Designing a minibinder against a bacterial dehydratase

A protein surface that mixes greasy side chains, charges and exposed backbone poses an awkward chemical problem. A binder must cover the greasy parts while finding partners for the polar groups it takes away from water. Here the surface belongs to bacterial 3-hydroxydecanoyl-[acyl-carrier-protein] dehydratase, and the binder is a 93-residue miniprotein.

The target sequence is: MKLAGNQLNLVDEVHLSPSVGSHGKGYAYGKRIVDPKDWFFPCHFHQDPVMPGSLGVEAILQALQVFCLDQKLGDSFSNPRFRPSLSQTRWKYRGQIIPTTGMMQLELHVSKIEKQDHQLMLVADASLWRDELRIYEVQDISLVIEEA

The starting binder is: MTDEELTERLERKAEAFEEFLAEFLPDDEGQRDLLLALELVADLYEEIGKTAKEILAFIHEHYPGGRFTTKYLDVRVVEDDDGYFDIFITPKR

Backbone model:
């Protein structure tokens, strides 16, 4: 099983702590050293170099996928794959990653891991920072592991 | 900038981003739809300014109730407690 969207290369490192976090069901911390020449600055707008805001959410999802891989949550499937699923997600958006950013950081706290028929669903709360400023707060972002 | 000019700019941004997503996330239409939905709100933040009040005024004028839909999602935008905005994303039935 491999990361969906792995070619996007949004996080440099992900650090995992199973069985902890605000819900006691897992924690992940991710970071990226931001470079003014990062690939995502020109792909969004030619003359308006910001990271597309949705890619910050994708970075959170990639970190959640890494947690799932580390915890071997796909092992009960013959040919598992990831699919993002939002049952009811709240996103507080307050800012952008810009070329002068030093570091983008994210963290997630797994709140639920549930089997649903032939799928495994994870739910988490997350945050994303531009340096020391929290620019995202996300509640109930979800990810599904399903049979391919 | 007029509302028509803003709408046209937002549509161009969405088209460009959709082309990017099709190249880099070809296997998951639902994931692309999610990112496009979220990007609309992020683009409004960028174009209109940094206050939720201004963004919500535009959204409510062009999307009644602060709501819009995509292929898979229902999206609602409201002002939060701190003068920013909350985005609620729900799968369509």
């Amino acid at each position: 099983m491999k990361l969906a969207g792995n070619q996007l290369n949004l996080v440099d490192e992900v650090h995992l702590s199973p069985s902890v976090g605000s819900h006691g069901k897992g924690y992940a911390y991710g970071k990226r050293i931001v470079d003014p020449k990062d690939w995502f600055f020109p792909c969004h707008f030619h003359q308006d170099p910001v990271m597309p805001g949705s890619l910050g959410v994708e970075a959170i999802l990639q970190a959640l996928q890494v947690f799932c891989l580390d915890q071997k949550l796909g092992d009960s499937f013959s040919n598992p794959r990831f699919r993002p699923s939002l049952s009811q997600t709240r996103w507080k958006y307050r800012g952008q990653i810009i070329p002068t950013t030093g570091m983008m950081q994210l963290e997630l706290h797994v709140s639920k891991i549930e089997k649903q028929d032939h799928q495994l669903m994870l739910v988490a709360d997350a945050s994303l920072w531009r340096d020391e400023l929290r620019i995202y707060e996300v509640q109930d972002i979800s990810l599904v592991i399903e049979e391919a | 900038m007029t509302d028509e000019e803003l709408t046209e700019r937002l549509e161009r941004k969405a088209e460009a981003f959709e082309e990017f997503l099709a190249e880099f996330l070809p296997d998951d239409e639902g994931q692309r739809d999610l990112l496009l939905a979220l990007e609309l709100v992020a683009d409004l933040y960028e174009e209109i300014g940094k206050t939720a009040k201004e963004i919500l005024a535009f959204i409510h004028e062009h999307y009644p109730g602060g709501r819009f839909t995509t292929k898979y999602l229902d999206v609602r935008v409201v002002e939060d407690d701190d003068g920013y905005f909350d985005i609620f994303i729900t799968p369509k039935r």

Every structure and binding outcome here comes from computation, with nothing measured. Each design modifies the current lead, initially the starting binder, and mutated positions always belong to the binder. Because mutations arrive together, their individual effects can only be inferred.

Is a design with F to A at position 17 and Y to H at position 45 predicted to bind more tightly, and so worth synthesizing? In helix 1, F17 rests on target P52 and L55. In helix 2, Y45 lies against target Y93, G95 and Q96 and hydrogen-bonds to the R94 backbone.

Result: No, it is predicted to bind far worse. No reliable bound structure emerges, so we can only suspect that shrinking both aromatics removes needed hydrophobic surface.

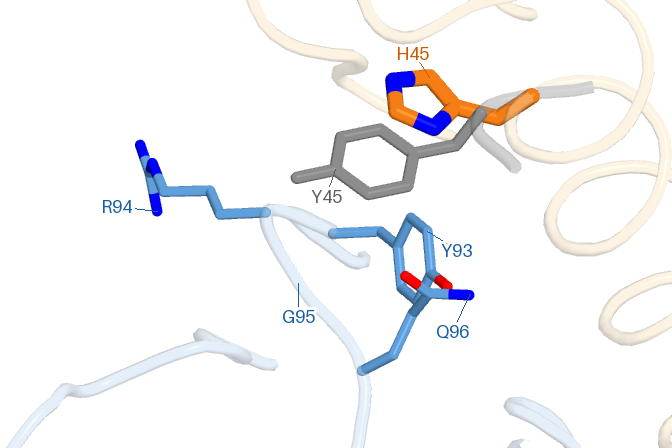
Y to H at position 45 near target Y93, R94, G95 and Q96, with the old side chain gray, the new one orange and target residues blue. Dashes in these pictures mark polar contacts in a single prediction; only those that persist from model to model count as bonds in the text.

Do Y to D at position 84 and I to V at position 89 destabilize the modelled association? Both sit in strand 2, where Y84 leans on target R94, and I89 touches target L86 and T89 while pairing with the T89 backbone.

Result: No, the modelled association becomes much more stable, and this is the new lead. D84 forms a salt bridge with target R94, replacing the one from binder D82. V89 keeps the backbone pairing but sheds the side-chain packing. A better-placed negative charge may help, as may the smaller valine.

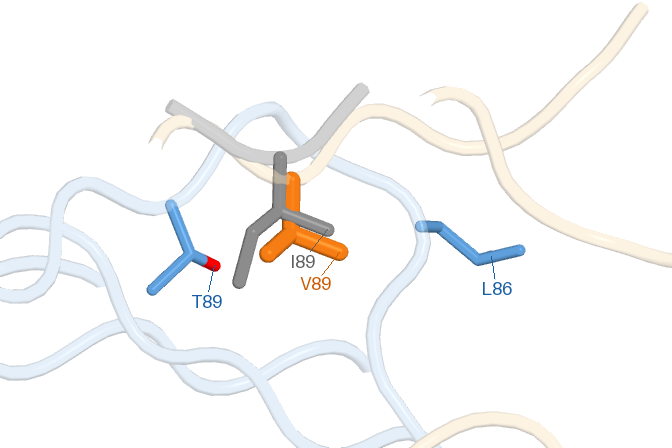
I to V at position 89, beside target L86 and T89.

What is the net effect of K to G at position 13 and I to L at position 87? K13, in helix 1, touches target H44 and F45 and pairs its charge with target D48. I87, in strand 2, meets target W91 through both side chain and backbone.

Result: A large predicted loss, with no dependable placement on the target. Glycine tends to weaken helices and leucine suits strands less than isoleucine does, so either could be responsible.

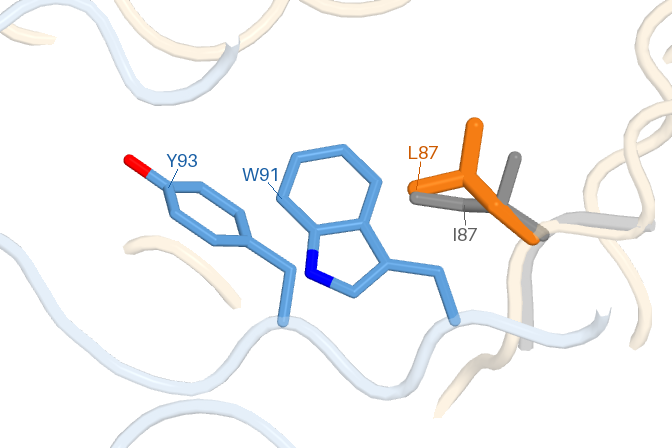
I to L at position 87, near target W91 and Y93.

If the binder carried L to I at position 38 and P to Q at position 91, would it be expected to bind more strongly? L38 extends from helix 2 to target S54, V57 and W91. P91, in strand 2, sits against target L86 and S87.

Result: No, predicted binding weakens sharply. I38 keeps the same partners, and Q91 adds hydrogen bonds to the target backbone from P84 to L86. Those may not repay the loss of proline's rigidity, or of packing between binder F20 and target L8.

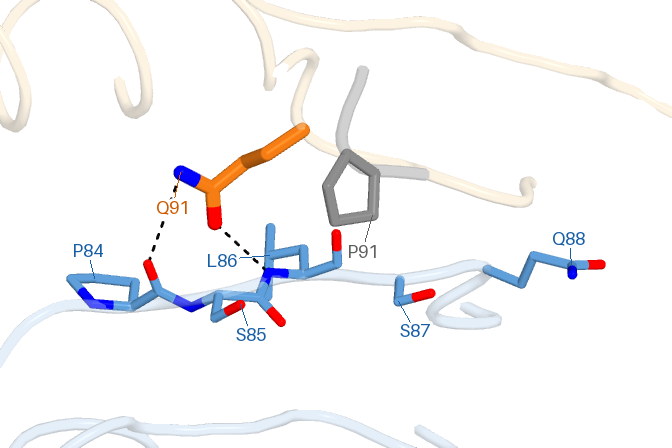
P to Q at position 91, along target P84 to Q88.

In the model, do F to L at position 24 and V to I at position 89 tighten or loosen the complex? F24, in helix 1, touches target L8, while V89 pairs with the target T89 backbone.

Result: They loosen the modelled complex. L24 still reaches target L8, though binder F20 no longer does, and I89 regains its packing on target L86 and T89. This fits a preference for valine at 89, but losing the ring at 24 could also explain it.

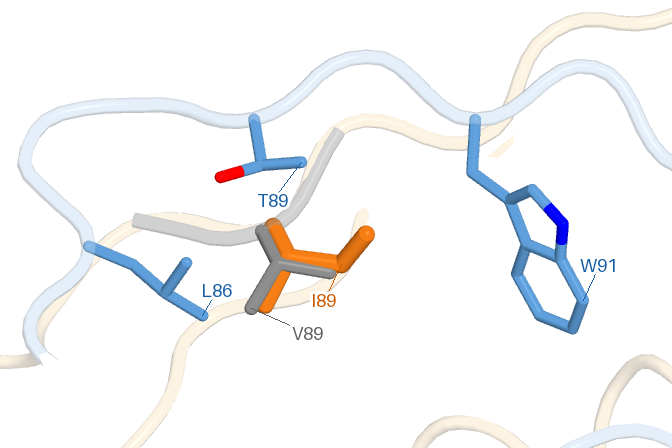
V to I at position 89, near target L86, T89 and W91.

Would E to Q at position 39 and K to N at position 50 be worth making? E39, in helix 2, touches target H44 and P52 and hydrogen-bonds to the S54 side chain and the backbone of G53 and S54. K50, in a loop, only grazes target Q96.

Result: Yes, predicted binding improves, and both mutations join the lead. Q39 preserves those hydrogen bonds, while N50 makes no lasting contact. A neutral amide plausibly does the same job as the acid at a lower cost of leaving water.

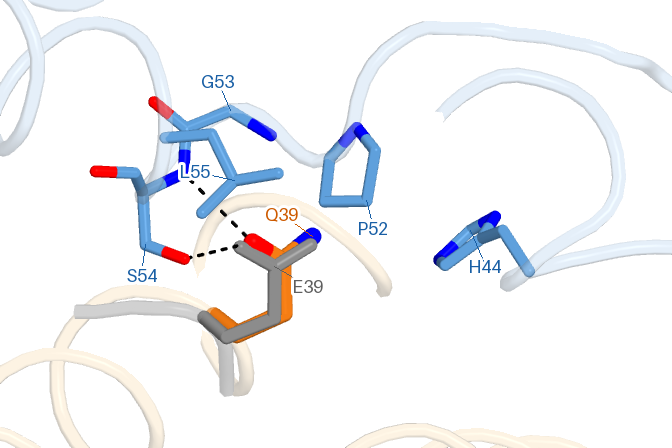
E to Q at position 39, near target H44, P52, G53, S54 and L55.

Is the computed association less stable with D to E at position 80 and F to Q at position 88? D80, in strand 1, forms salt bridges with target K92 and R94. F88, in strand 2, covers target Q88 and R90.

Result: Yes, it is predicted to be much less stable. E80 switches to target R90, and the binder's Q88 hardly engages anything. Both the redirected charge and the missing aromatic cover may hurt.

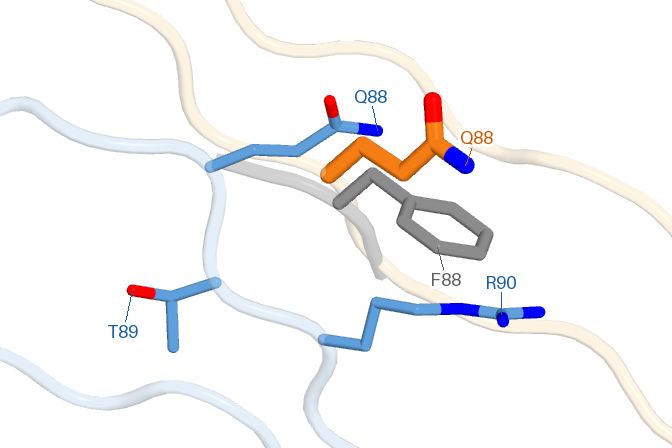
F to Q at binder position 88, opposite target Q88, T89 and R90.

What do K to W at position 13, L to M at position 25 and L to Y at position 35 add up to? K13 now touches target H44, and the loop residue L25 rests on target G5 and L8. L35, in helix 2, sits against target S54 and shares a backbone hydrogen bond with it.

Result: A steep loss in predicted binding. The model finds no convincing complex, perhaps because the bulky rings do not fit.

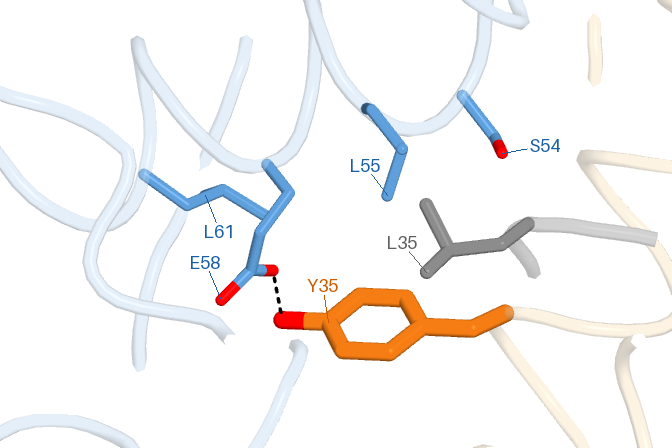
L to Y at position 35, near target S54, L55, E58 and L61.

Would predicted binding strengthen with R to Y at position 76, F to Y at position 85 and P to L at position 91? R76, in strand 1, brushes target Q88. F85, in strand 2, has a backbone hydrogen bond with target R94, and P91 rests on target L86 and S87.

Result: No, it is expected to weaken greatly. Y76 has no stable partner, Y85 loses the hydrogen bond, and L91 pairs with the target L86 backbone. Again, replacing the proline brings new backbone bonding without a gain, hinting that its shape matters.

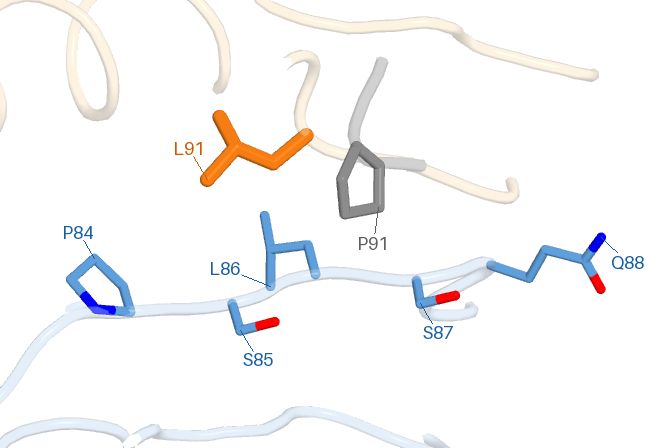
P to L at position 91, along target P84 to Q88.

Do L to A at position 35 and E to D at position 46 tighten or loosen the modelled complex? L35 lies on target S54. E46, in helix 2, hydrogen-bonds to target H44 and touches Q96 and the like-charged D48.

Result: They loosen the computed complex considerably. A35 scarcely reaches target S54, and D46 trades the old contacts for a hydrogen bond to target Y93. Both side chains may simply be too short.

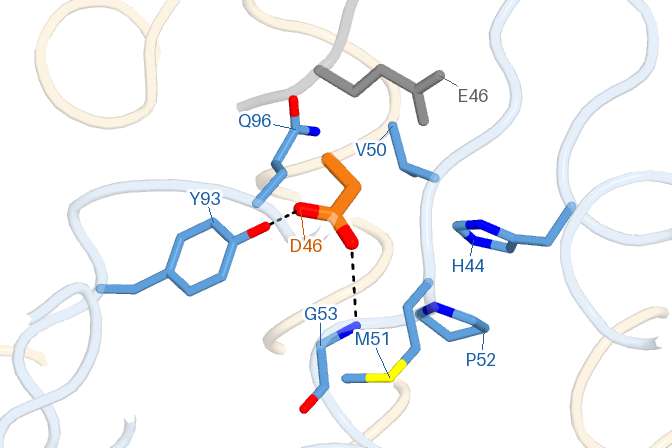
E to D at position 46, near target H44, V50 to G53, Y93 and Q96.

Do F to L at position 20 and L to E at position 35 merit synthesis? F20, in helix 1, spans target L8, W39 and C43, and L35 sits on target S54.

Result: No, predicted binding is far poorer. L20 misses target L8. E35 hydrogen-bonds to target S54 but brings its charge close to target E58, which probably repels it.

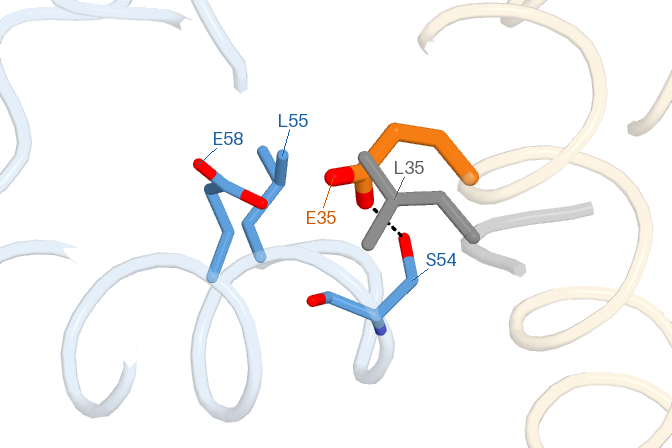
L to E at position 35, near target S54, L55 and E58.

Do F to V at position 17 and D to W at position 86 make the predicted association less stable? F17 covers target P52 and L55. D86, in strand 2, makes salt bridges with target R90, K92 and R94.

Result: Yes, modelled stability falls a long way. V17 retains only target P52. W86 spreads over target R90, W91, K92, E137 and Q139, but this broad packing seems a poor substitute for an acid among positive charges.

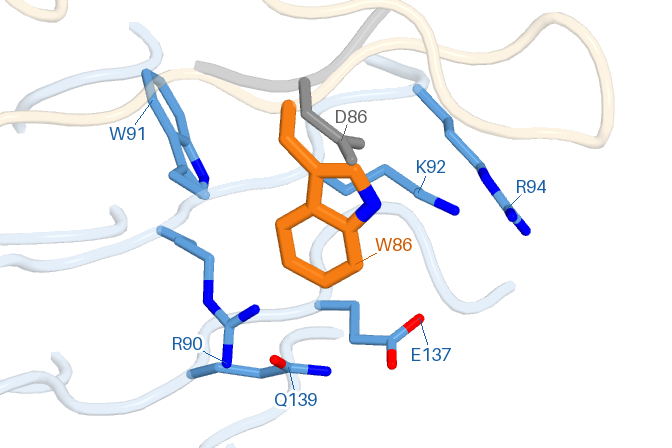
D to W at position 86, near target R90, W91, K92, R94, E137 and Q139.

What is the net effect of Q to L at position 39, E to R at position 46 and F to L at position 85? Q39 hydrogen-bonds to target G53 and S54, E46 to target H44 beside D48, and F85 to target R94.

Result: A heavy predicted loss. R46 gains a salt bridge with target D48, and L85 pairs with the target Y93 backbone. L39, however, touches target H44 and P52 without any hydrogen bonding, and abandoning the polar groups of G53 and S54 is a likely cost.

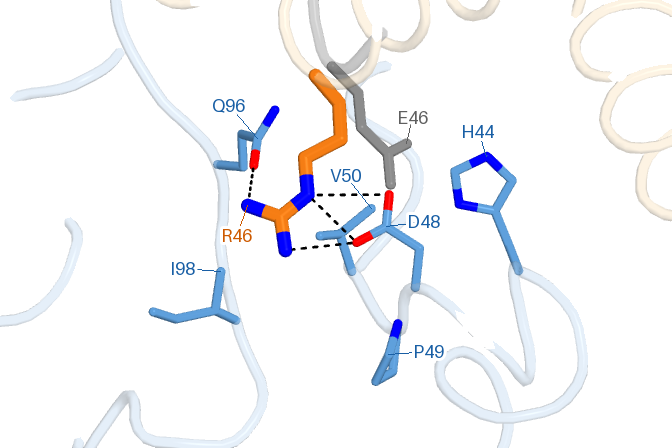
E to R at position 46, near target H44, D48, P49, V50, Q96 and I98.

If the binder had P to H at position 26 and F to D at position 85, would it be expected to hold more tightly? P26, in a loop, just skims target Q7, and F85 has its backbone bond with target R94.

Result: No, predicted binding weakens. H26 stays marginal, while D85 keeps the bond and adds a salt bridge to target R94. Binder F20 and L25 lose contact with target L8 and G5 respectively, which may outweigh the extra charge pair.

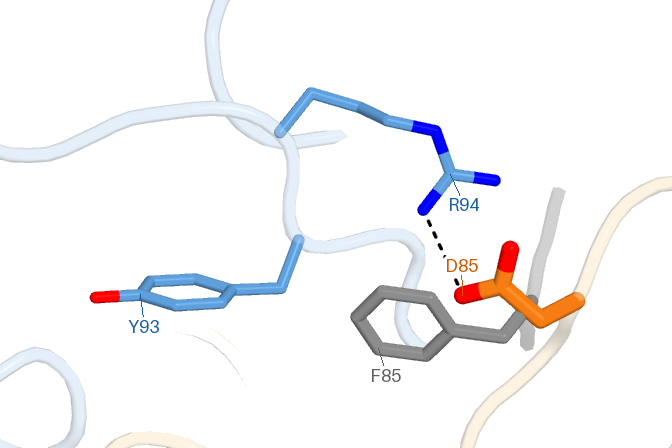
F to D at position 85, beside target Y93 and R94.

In the model, do L to V at position 44, Y to F at position 45 and F to L at position 85 tighten or loosen the complex? L44, in helix 2, has no regular target partner. Y45 lies along target Y93 to Q96, hydrogen-bonding to the R94 and G95 backbone, and F85 bonds to target R94.

Result: They tighten the modelled complex, and all three enter the lead. V44 stays off the target, F45 packs only on target Y93, and L85 lightly touches target W91 and K92. These local contacts do not explain the gain. It may come from new hydrogen bonds elsewhere, between binder E46 and target G53 and Y93, and between binder R9 and target Q47.

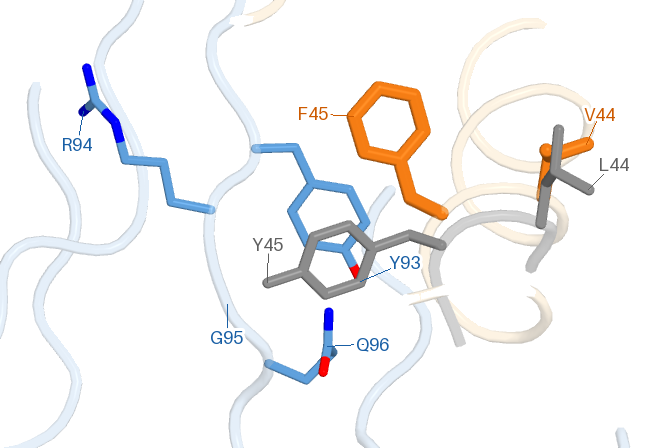
Y to F at position 45 and L to V at position 44, near target Y93, R94, G95 and Q96.

Is A to W at position 42, with D to Q at position 80, worth synthesizing? A42, in helix 2, sits against target Y93, and D80 has a salt bridge with target K92.

Result: No, it is expected to bind much worse. W42 reaches target G53, S54, V57, W91, Y93 and Y136, but binder L38 loses target S54, suggesting crowding. Neutral Q80 also gives up the salt bridge.

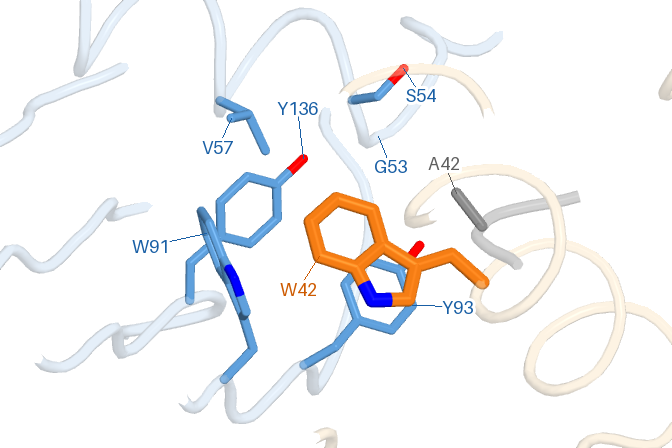
A to W at position 42, among target G53, S54, V57, W91, Y93 and Y136.

The best design overall, predicted to bind far better than the start, therefore carries Q39, V44, F45, N50, D84, L85 and V89.

Its sequence is: MTDEELTERLERKAEAFEEFLAEFLPDDEGQRDLLLALQLVADVFEEIGNTAKEILAFIHEHYPGGRFTTKYLDVRVVEDDDGDLDIFVTPKR

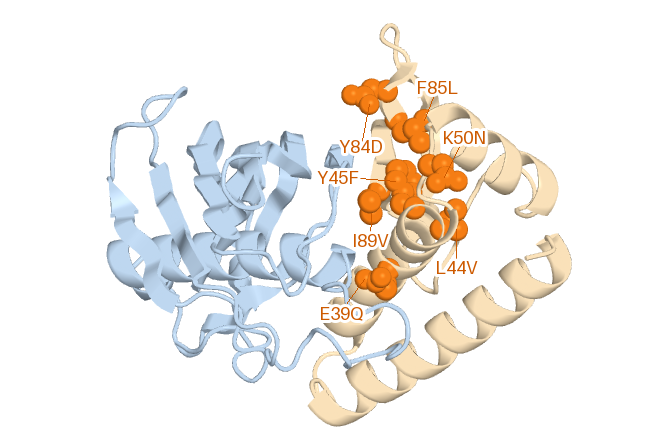
The final complex, with the target pale blue, the binder pale orange and side chains that differ from the start as orange spheres.

The predictions favor a binder that combines hydrophobic helix packing with strand pairing. In helix 1, they favor aromatic F17 over target P52 and F20 over target L8, W39 and C43. In helix 2, they favor leucines at 35 and 38 near target S54, small A42 and aromatic F45 against target Y93, and polar Q39 and E46 to supply hydrogen bonds around target G53.

Along strand 2, the preferred arrangement has I87 and V89 pairing with the backbone of target W91 and T89, F88 covering target R90, and P91 resting on target L86 and S87. Aspartates at binder positions 80, 84 and 86 complement the target's positive R90, K92 and R94.

The predictions argue against shrinking the helix 1 aromatics, putting an acid beside target E58, removing the polar group at 39, replacing P91, or forcing tryptophan into position 42 or 86. No mutation was tested alone, so these preferences are tentative, but added contacts repeatedly fail to improve predicted binding when existing ones are lost along the way.